Q: The target is ribosomal protein uL18 from Candidatus Berkelbacteria: MYQVPNRTTKRLARVRRIRAKLQGTAMRPRLSVHRSLTTLSAQLINDELGQTILAADSRGLTGKPVEKATLLGKKLADLAKTAGVAQIVFDRRGYKYHGQISSLATALRANGLEF
The starting nanobody, numbered sequentially, is: QVQLVESGGGLVQAGDSLRLSCAASGRTSSLVLVAWFRQAPGKEREFVAAIFLLTGKTYYADSVRGRFTISKDNAKNTVNLRMNSLKSEDTAIYYCAAIEKPRSTELDRRENYDYWGQGTQVTVSS

A model of the two together, with the target as the first chain:
């Protein structure tokens, strides 16, 4: 009996694996990044409970956008560690990994978060 | 808006135990941290203990470490303070407080808290 190769099934399996890697838990929550014209923000999310653990943004921080991203990364890392979080899943939400996004990620790692 | 209501205060003798409860109502899903503060007569309000609601991480003032335990009761949706080996120095009004948006890692600063209860009296006689 001939069976047609199932390319759709292989693609769906790959999509499910990617999404599973981005799912956050209480022990390893997902840091989801958002960028607007004037503000960089992020949320630390427990996807198992559908709840935000903490959030912060670049409002009130000073400097150029990349400098604000570095300060935001330090702020988020310090808050996360105080809340008992050491490991995260970094979700850049399709933004390219440079500029503000890479500066944020570098600062998060430099301040002790693992991802 | 969030309202916090403390309960469980009273008059006890030194060496006794008490359990305080903090019930939150309103938009409580936005709360990140709940803490207890206390204010003795003639003194400033001081930090006692805190718990992060989603991670369970706890913090204590040195004066109460080992005697007091802060915990979350998910079934009753309360934050409790179990106070063992009470001393006359523990006499105070005990306040529940909560943070919605953390601004600092300094959990012992009352200025960082968004909501406050009205307090419950604990009196420890010698």
């Amino acid at each position: 009996m001939y069976q047609v190769p199932n390319r759709t099934t292989k693609r769906l399996a790959r999509v499910r694996r990617i999404r599973a890697k981005l799912q956050g838990t209480a022990m390893r929550p997902r840091l989801s990044v958002h960028r607007s014209l004037t503000t960089l923000s992020a949320q630390l999310i427990n996807d198992e409970l559908g709840q935000t653990i903490l959030a912060a943004d670049s409002r009130g921080l000073t400097g150029k956008p990349v400098e604000k991203a570095t300060l935001l990364g330090k702020k988020l890392a310090d808050l996360a560690k105080t809340a008992g979080v050491a490991q995260i899943v970094f979700d850049r939400r399709g933004y390219k990994y440079h500029g503000q996004i890479s500066s944020l990620a570098t600062a998060l790692r430099a301040n002790g978060l693992e991802f | 808006q969030v309202q916090l209501v403390e309960s469980g205060g009273g008059l006890v003798q030194a060496g006794d135990s008490l359990r305080l409860s903090c019930a939150a109502s309103g938009r409580t899903s936005s709360l990140v941290l709940v803490a207890w503060f206390r204010q003795a007569p003639g003194k400033e309000r001081e930090f006692v203990a805190a718990i992060f609601l989603l991670t369970g991480k706890t913090y204590y003032a040195d004066s109460v470490r080992g005697r007091f335990t802060i915990s979350k009761d998910n079934a009753k949706n309360t934050v409790n303070l179990r106070m063992n080996s009470l001393k006359s120095e523990d006499t105070a009004i005990y306040y529940c407080a909560a943070i919605e948006k953390p601004r600092s890692t300094e959990l012992d600063r009352r200025e960082n808290y968004d909501y406050w209860g009205q307090g419950t009296q604990v009196t420890v006689s010698s």
How does it sit?

A: All structures and binding outcomes here are computed, not measured. In CDR2, binder F52, K57 and Y59 gather around target T82, A83 and G84, where a helix ends, and T55 and Y59 hydrogen-bond to the backbone there. Binder L54 meets target strand residues Q51 and I53, while CDR3's T105 and L107 lean on the helix.

Q: What does K to V at position 101 do?

A: The mutant is a far better predicted binder and becomes the current lead. This CDR3 lysine has no stable contact, whereas valine rests against target T52 and L54, probably because a compact nonpolar group suits that strand. In CDR1, V32 now meets target Q51 and the S29 and L31 backbones hydrogen-bond to it, while binder L54 leaves it.

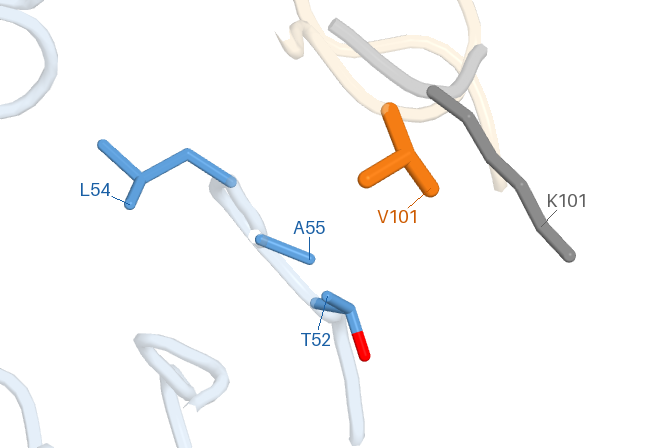
K to V at position 101, overlaid on the new pose, with the old side chain gray, the new orange, and target T52, L54 and A55 blue. Each close-up shows one of several predicted models, with close polar atoms joined by dashes; some don't hold up in repeat predictions, and the text doesn't count them.

Q: And V to Q at position 32, R to K at 103 and T to I at 105?

A: They make a better predicted binder, and all carry forward. Binder Q32 hydrogen-bonds to target Q51 and adds T52, although L31 loses its bond. The greasier I105 adds target T82 to D78 and L79, while K103 only grazes target A55, where arginine rested. No single mutation can take the credit.

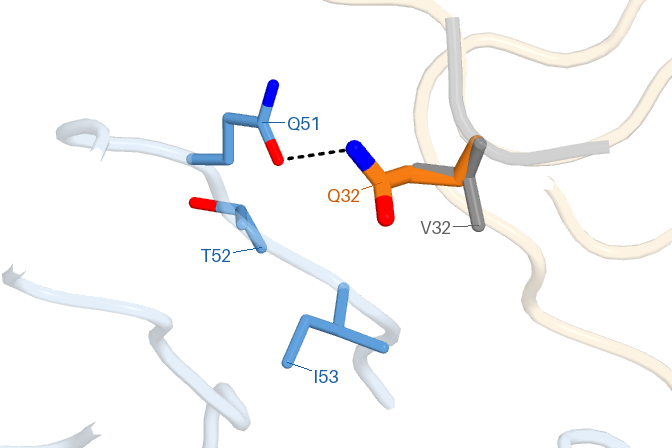
V to Q at position 32, with target Q51, T52 and I53.

Q: What about T to A at position 55, V to L at 101 and S to E at 104?

A: This is a far poorer predicted binder, with no reliable placement on the target. Alanine lacks the hydroxyl that binder T55 offers the backbone of target A83, which may matter, but the three effects cannot be separated.

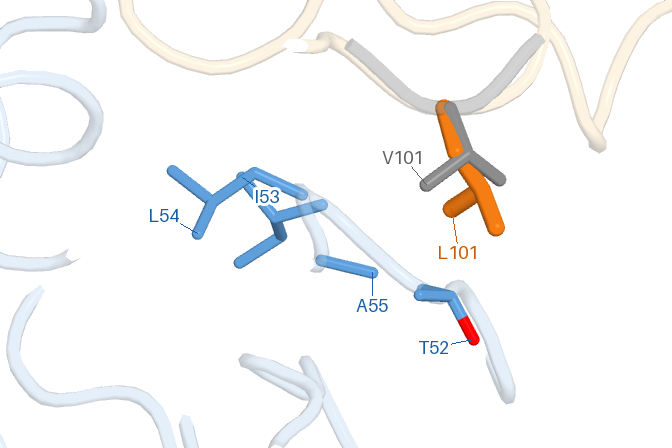
V to L at position 101, overlaid on the earlier pose, with target T52 through A55.

Q: How does R to L at position 110 fare?

A: It is a comparable predicted binder, so the current lead stays. Neither side chain at this CDR3 position holds a target contact.

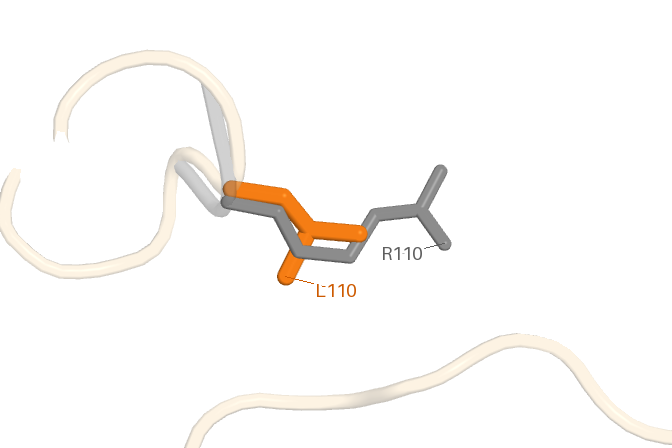
R to L at position 110, with no target residue close enough to draw.

Q: What of S to N at position 29, L to E at 54 and Y to L at 59?

A: The result is a far poorer predicted binder whose pose is uncertain. Glutamate puts charge where binder L54 touches nonpolar target A26 and I53, and leucine cannot reproduce Y59's hydrogen bond to target T82. Either could hurt, as could altering S29 beside target Q51.

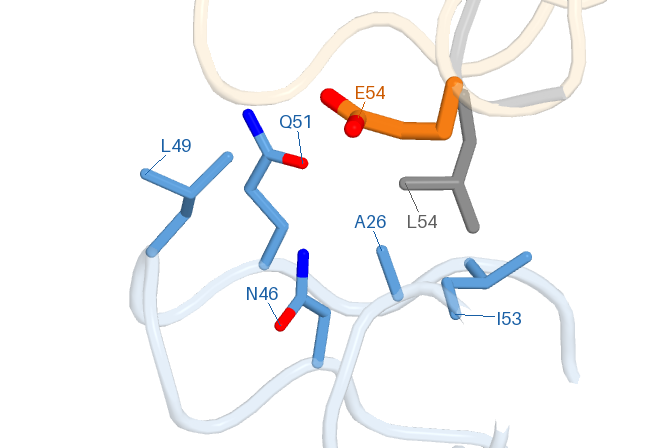
L to E at position 54, overlaid on the earlier pose, with target A26, Q51 and I53.

Q: And Y to W at position 59 alone?

A: That gives a similar predicted binder and is not kept. Tryptophan, also an aromatic hydrogen-bond donor, preserves both the packing against target T82 and the bond to its backbone.

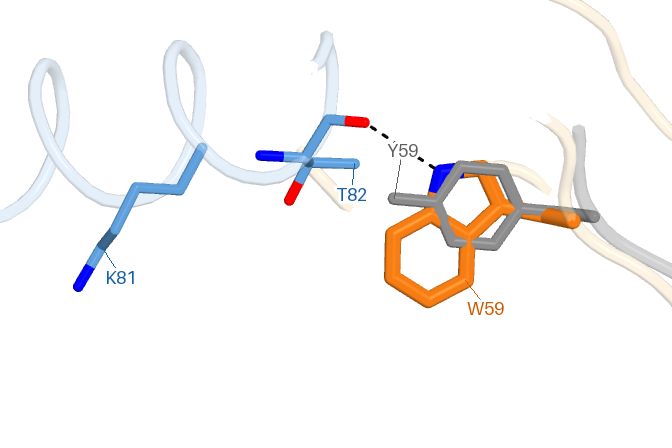
Y to W at position 59, with target K81 and T82.

Q: Suppose F to R at position 52 accompanies Y to W at 59?

A: Then the mutant is a far poorer predicted binder, lacking a dependable pose. Since W59 alone is tolerated, arginine is the likely cause. Its charge presumably fits badly where binder F52 covers target T82 and A83.

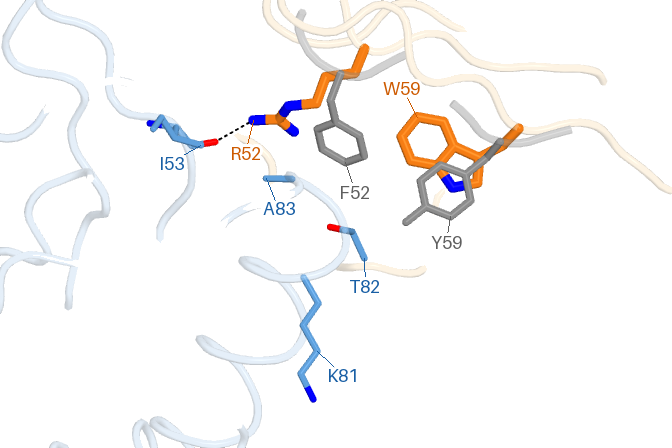
F to R at position 52 and Y to W at 59, with target I53, K81, T82 and A83.

Q: What comes of Q to V at position 32 and P to L at 102?

A: The pair yields a better predicted binder, now the current lead. Binder L102 keeps proline's contact with target L54 and backbone bond with A55, adds a backbone bond with I53, and reaches helix residues L79 and T82. Unlike proline, leucine has a backbone NH, which plausibly improves strand pairing. Restoring V32 gives up glutamine's bond to target Q51, but binder L31's returns, so both mutations may contribute.

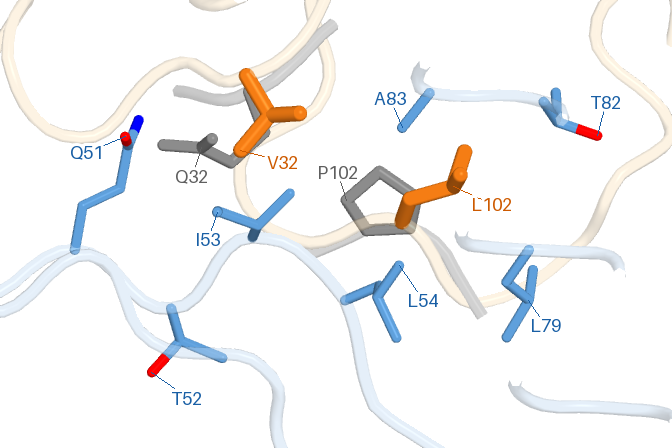
P to L at position 102 and Q to V at 32, with target Q51, I53, L54, L79 and T82.

Q: How about S to P at position 29, V to L at 101 and L to A at 102?

A: This mutant is a far poorer predicted binder. The backbone bonds at binder positions 29 and 102 survive, and L101 adds target A55, but A102 falls short of target L79 and T82. Binder K57 also loses its bond to target K81. Reduced helix packing is one possible cause, though nothing isolates it.

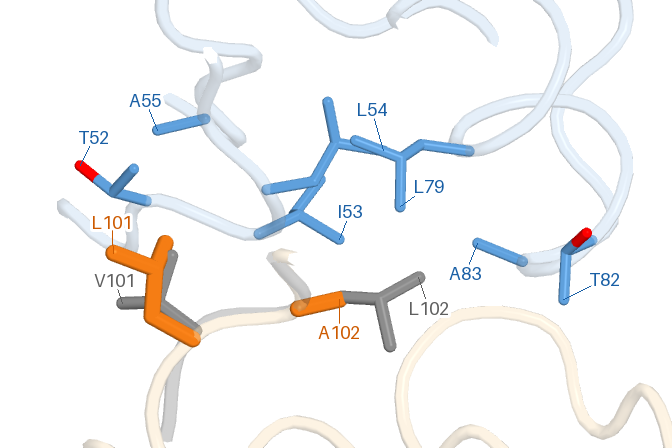
L to A at position 102 and V to L at 101, with target T52, L54, A55, L79 and T82.

Q: And V to I at position 32 with T to S at 55?

A: As a predicted binder it is about level, and neither is kept. Serine retains the hydroxyl and the bond to target A83. Binder I32 still touches target Q51 but loses I53.

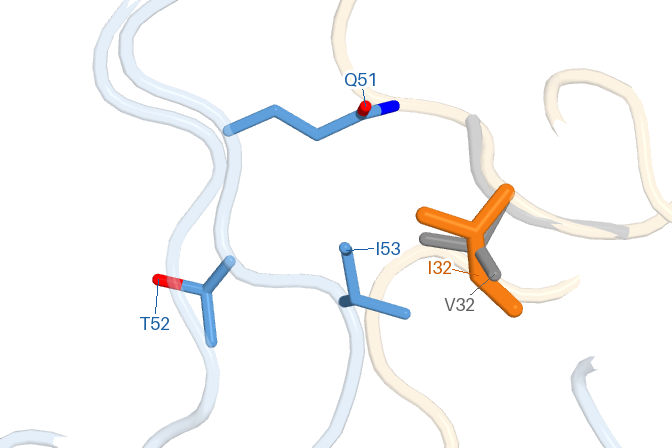
V to I at position 32, with target Q51, T52 and I53.

Q: What happens with L to N at position 54 and I to D at 105?

A: They give a comparable predicted binder, leaving the current lead in place. Binder N54 keeps target A26 and trades I53 for a hydrogen bond to Q51, while D105 shifts from target D78 and L79 to T82. Both positions seem to accept some polarity, at least together.

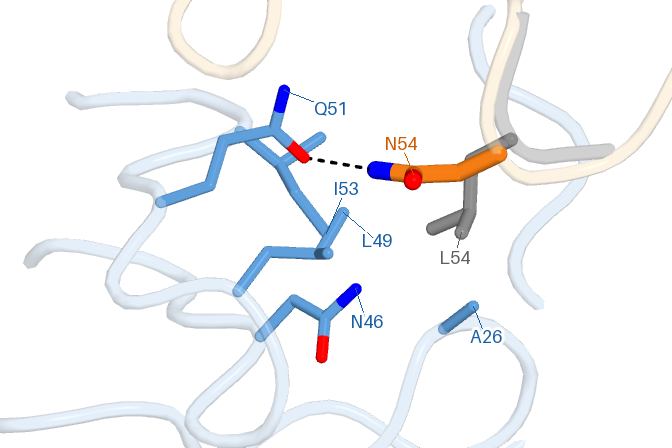
L to N at position 54, with target A26, Q51 and I53.

Q: And K to R at position 103?

A: The mutant is an essentially equivalent predicted binder, so lysine stays. Either residue merely brushes target A55 and L79.

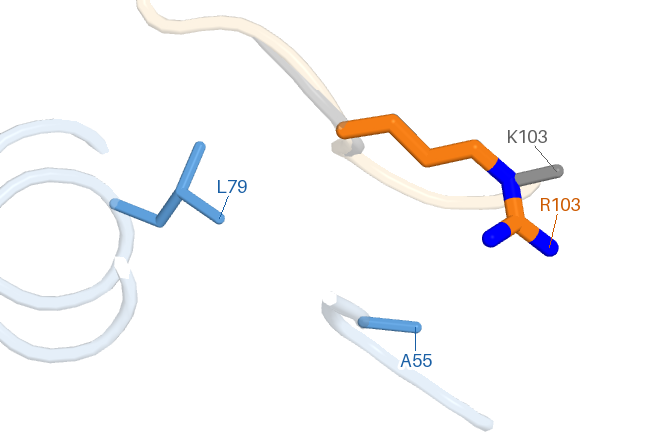
K to R at position 103, with target A55 and L79.

Q: What about F to G at position 52, L to I at 102 and S to T at 104?

A: That makes a poorer predicted binder. Glycine loses the ring's contacts with target T82 and A83. Binder I102 keeps its strand bonds but exchanges target L79 and T82 for A83, and position 104 remains peripheral. Thinner coverage of the helix may explain the drop.

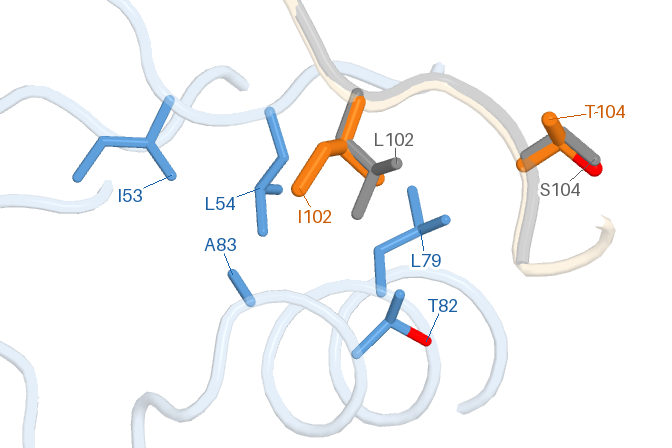
L to I at position 102 and S to T at 104, with target L54, L79, T82 and A83.

Q: How does V to Y at position 32 do?

A: It is a poorer predicted binder. Tyrosine keeps target I53 and reaches A83 but leaves Q51, which also loses its bond to binder S29. The ring may be too bulky to keep CDR1 seated.

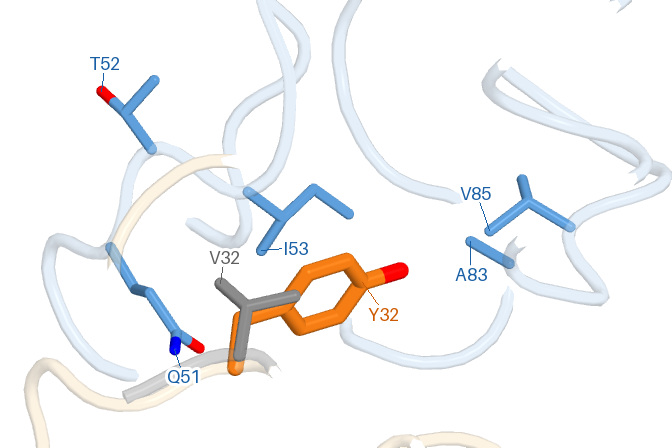
V to Y at position 32, with target Q51, I53 and A83.

Q: And F to M at position 52, T to Y at 55 and L to F at 102?

A: Together they give a poorer predicted binder. Binder M52 and L107 lose target T82. Binder Y55 bonds to the backbone of target A26 instead of A83 and touches I53 and V85, while F102 adds target A83. With both gains and losses, the contacts offer no clear explanation.

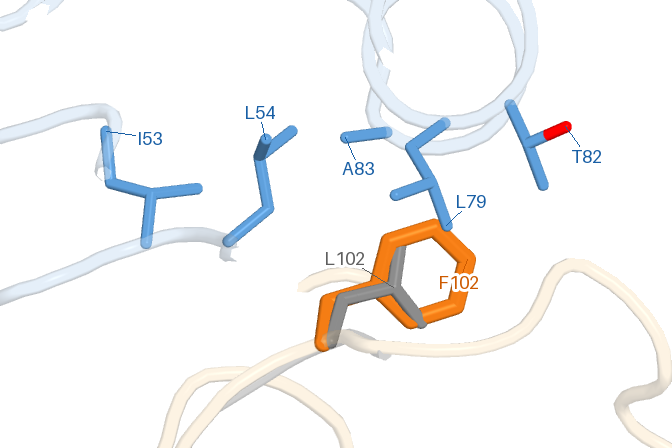
L to F at position 102, with target L54, L79, T82 and A83.

Q: Which design comes out best overall?

A: The one carrying V101, L102, K103 and I105, with V32 restored. It is a far better predicted binder than the start, with a confidently modelled interface.
Its sequence is: QVQLVESGGGLVQAGDSLRLSCAASGRTSSLVLVAWFRQAPGKEREFVAAIFLLTGKTYYADSVRGRFTISKDNAKNTVNLRMNSLKSEDTAIYYCAAIEVLKSIELDRRENYDYWGQGTQVTVSS

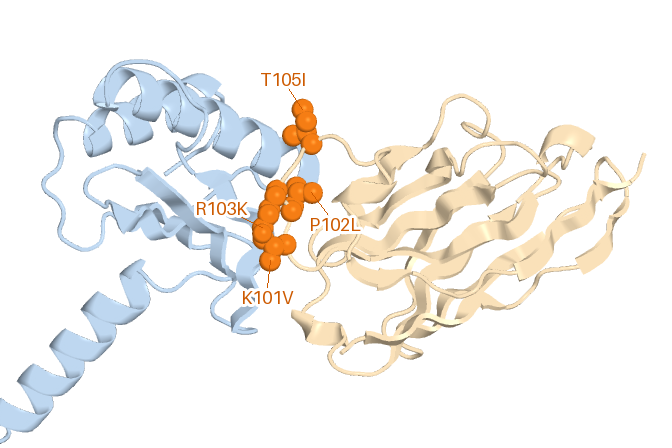
The final complex, with the target pale blue, the binder pale orange and side chains that differ from the start as orange spheres.

Q: So what does this target want from a binder?

A: The predictions favor covering both its Q51 to A55 strand and its D78 to A83 helix. The clearest gain is nonpolar valine at binder position 101. Beside it, the favored design has leucine at 102, pairing with the strand while reaching the helix. It also has phenylalanine at 52, a small hydroxyl residue at 55 and an aromatic hydrogen-bond donor at 59 around the helix end, plus a modest side chain at 32 near target Q51. Binder positions 54, 103, 105 and 110 allow some variation.

The predictions argue against arginine at 52 and tyrosine at 32. Less certainly, because these mutations come in groups, they also disfavor glutamate at 54, shrinking 52 or 102, and removing the hydrogen-bond donors at 55 and 59.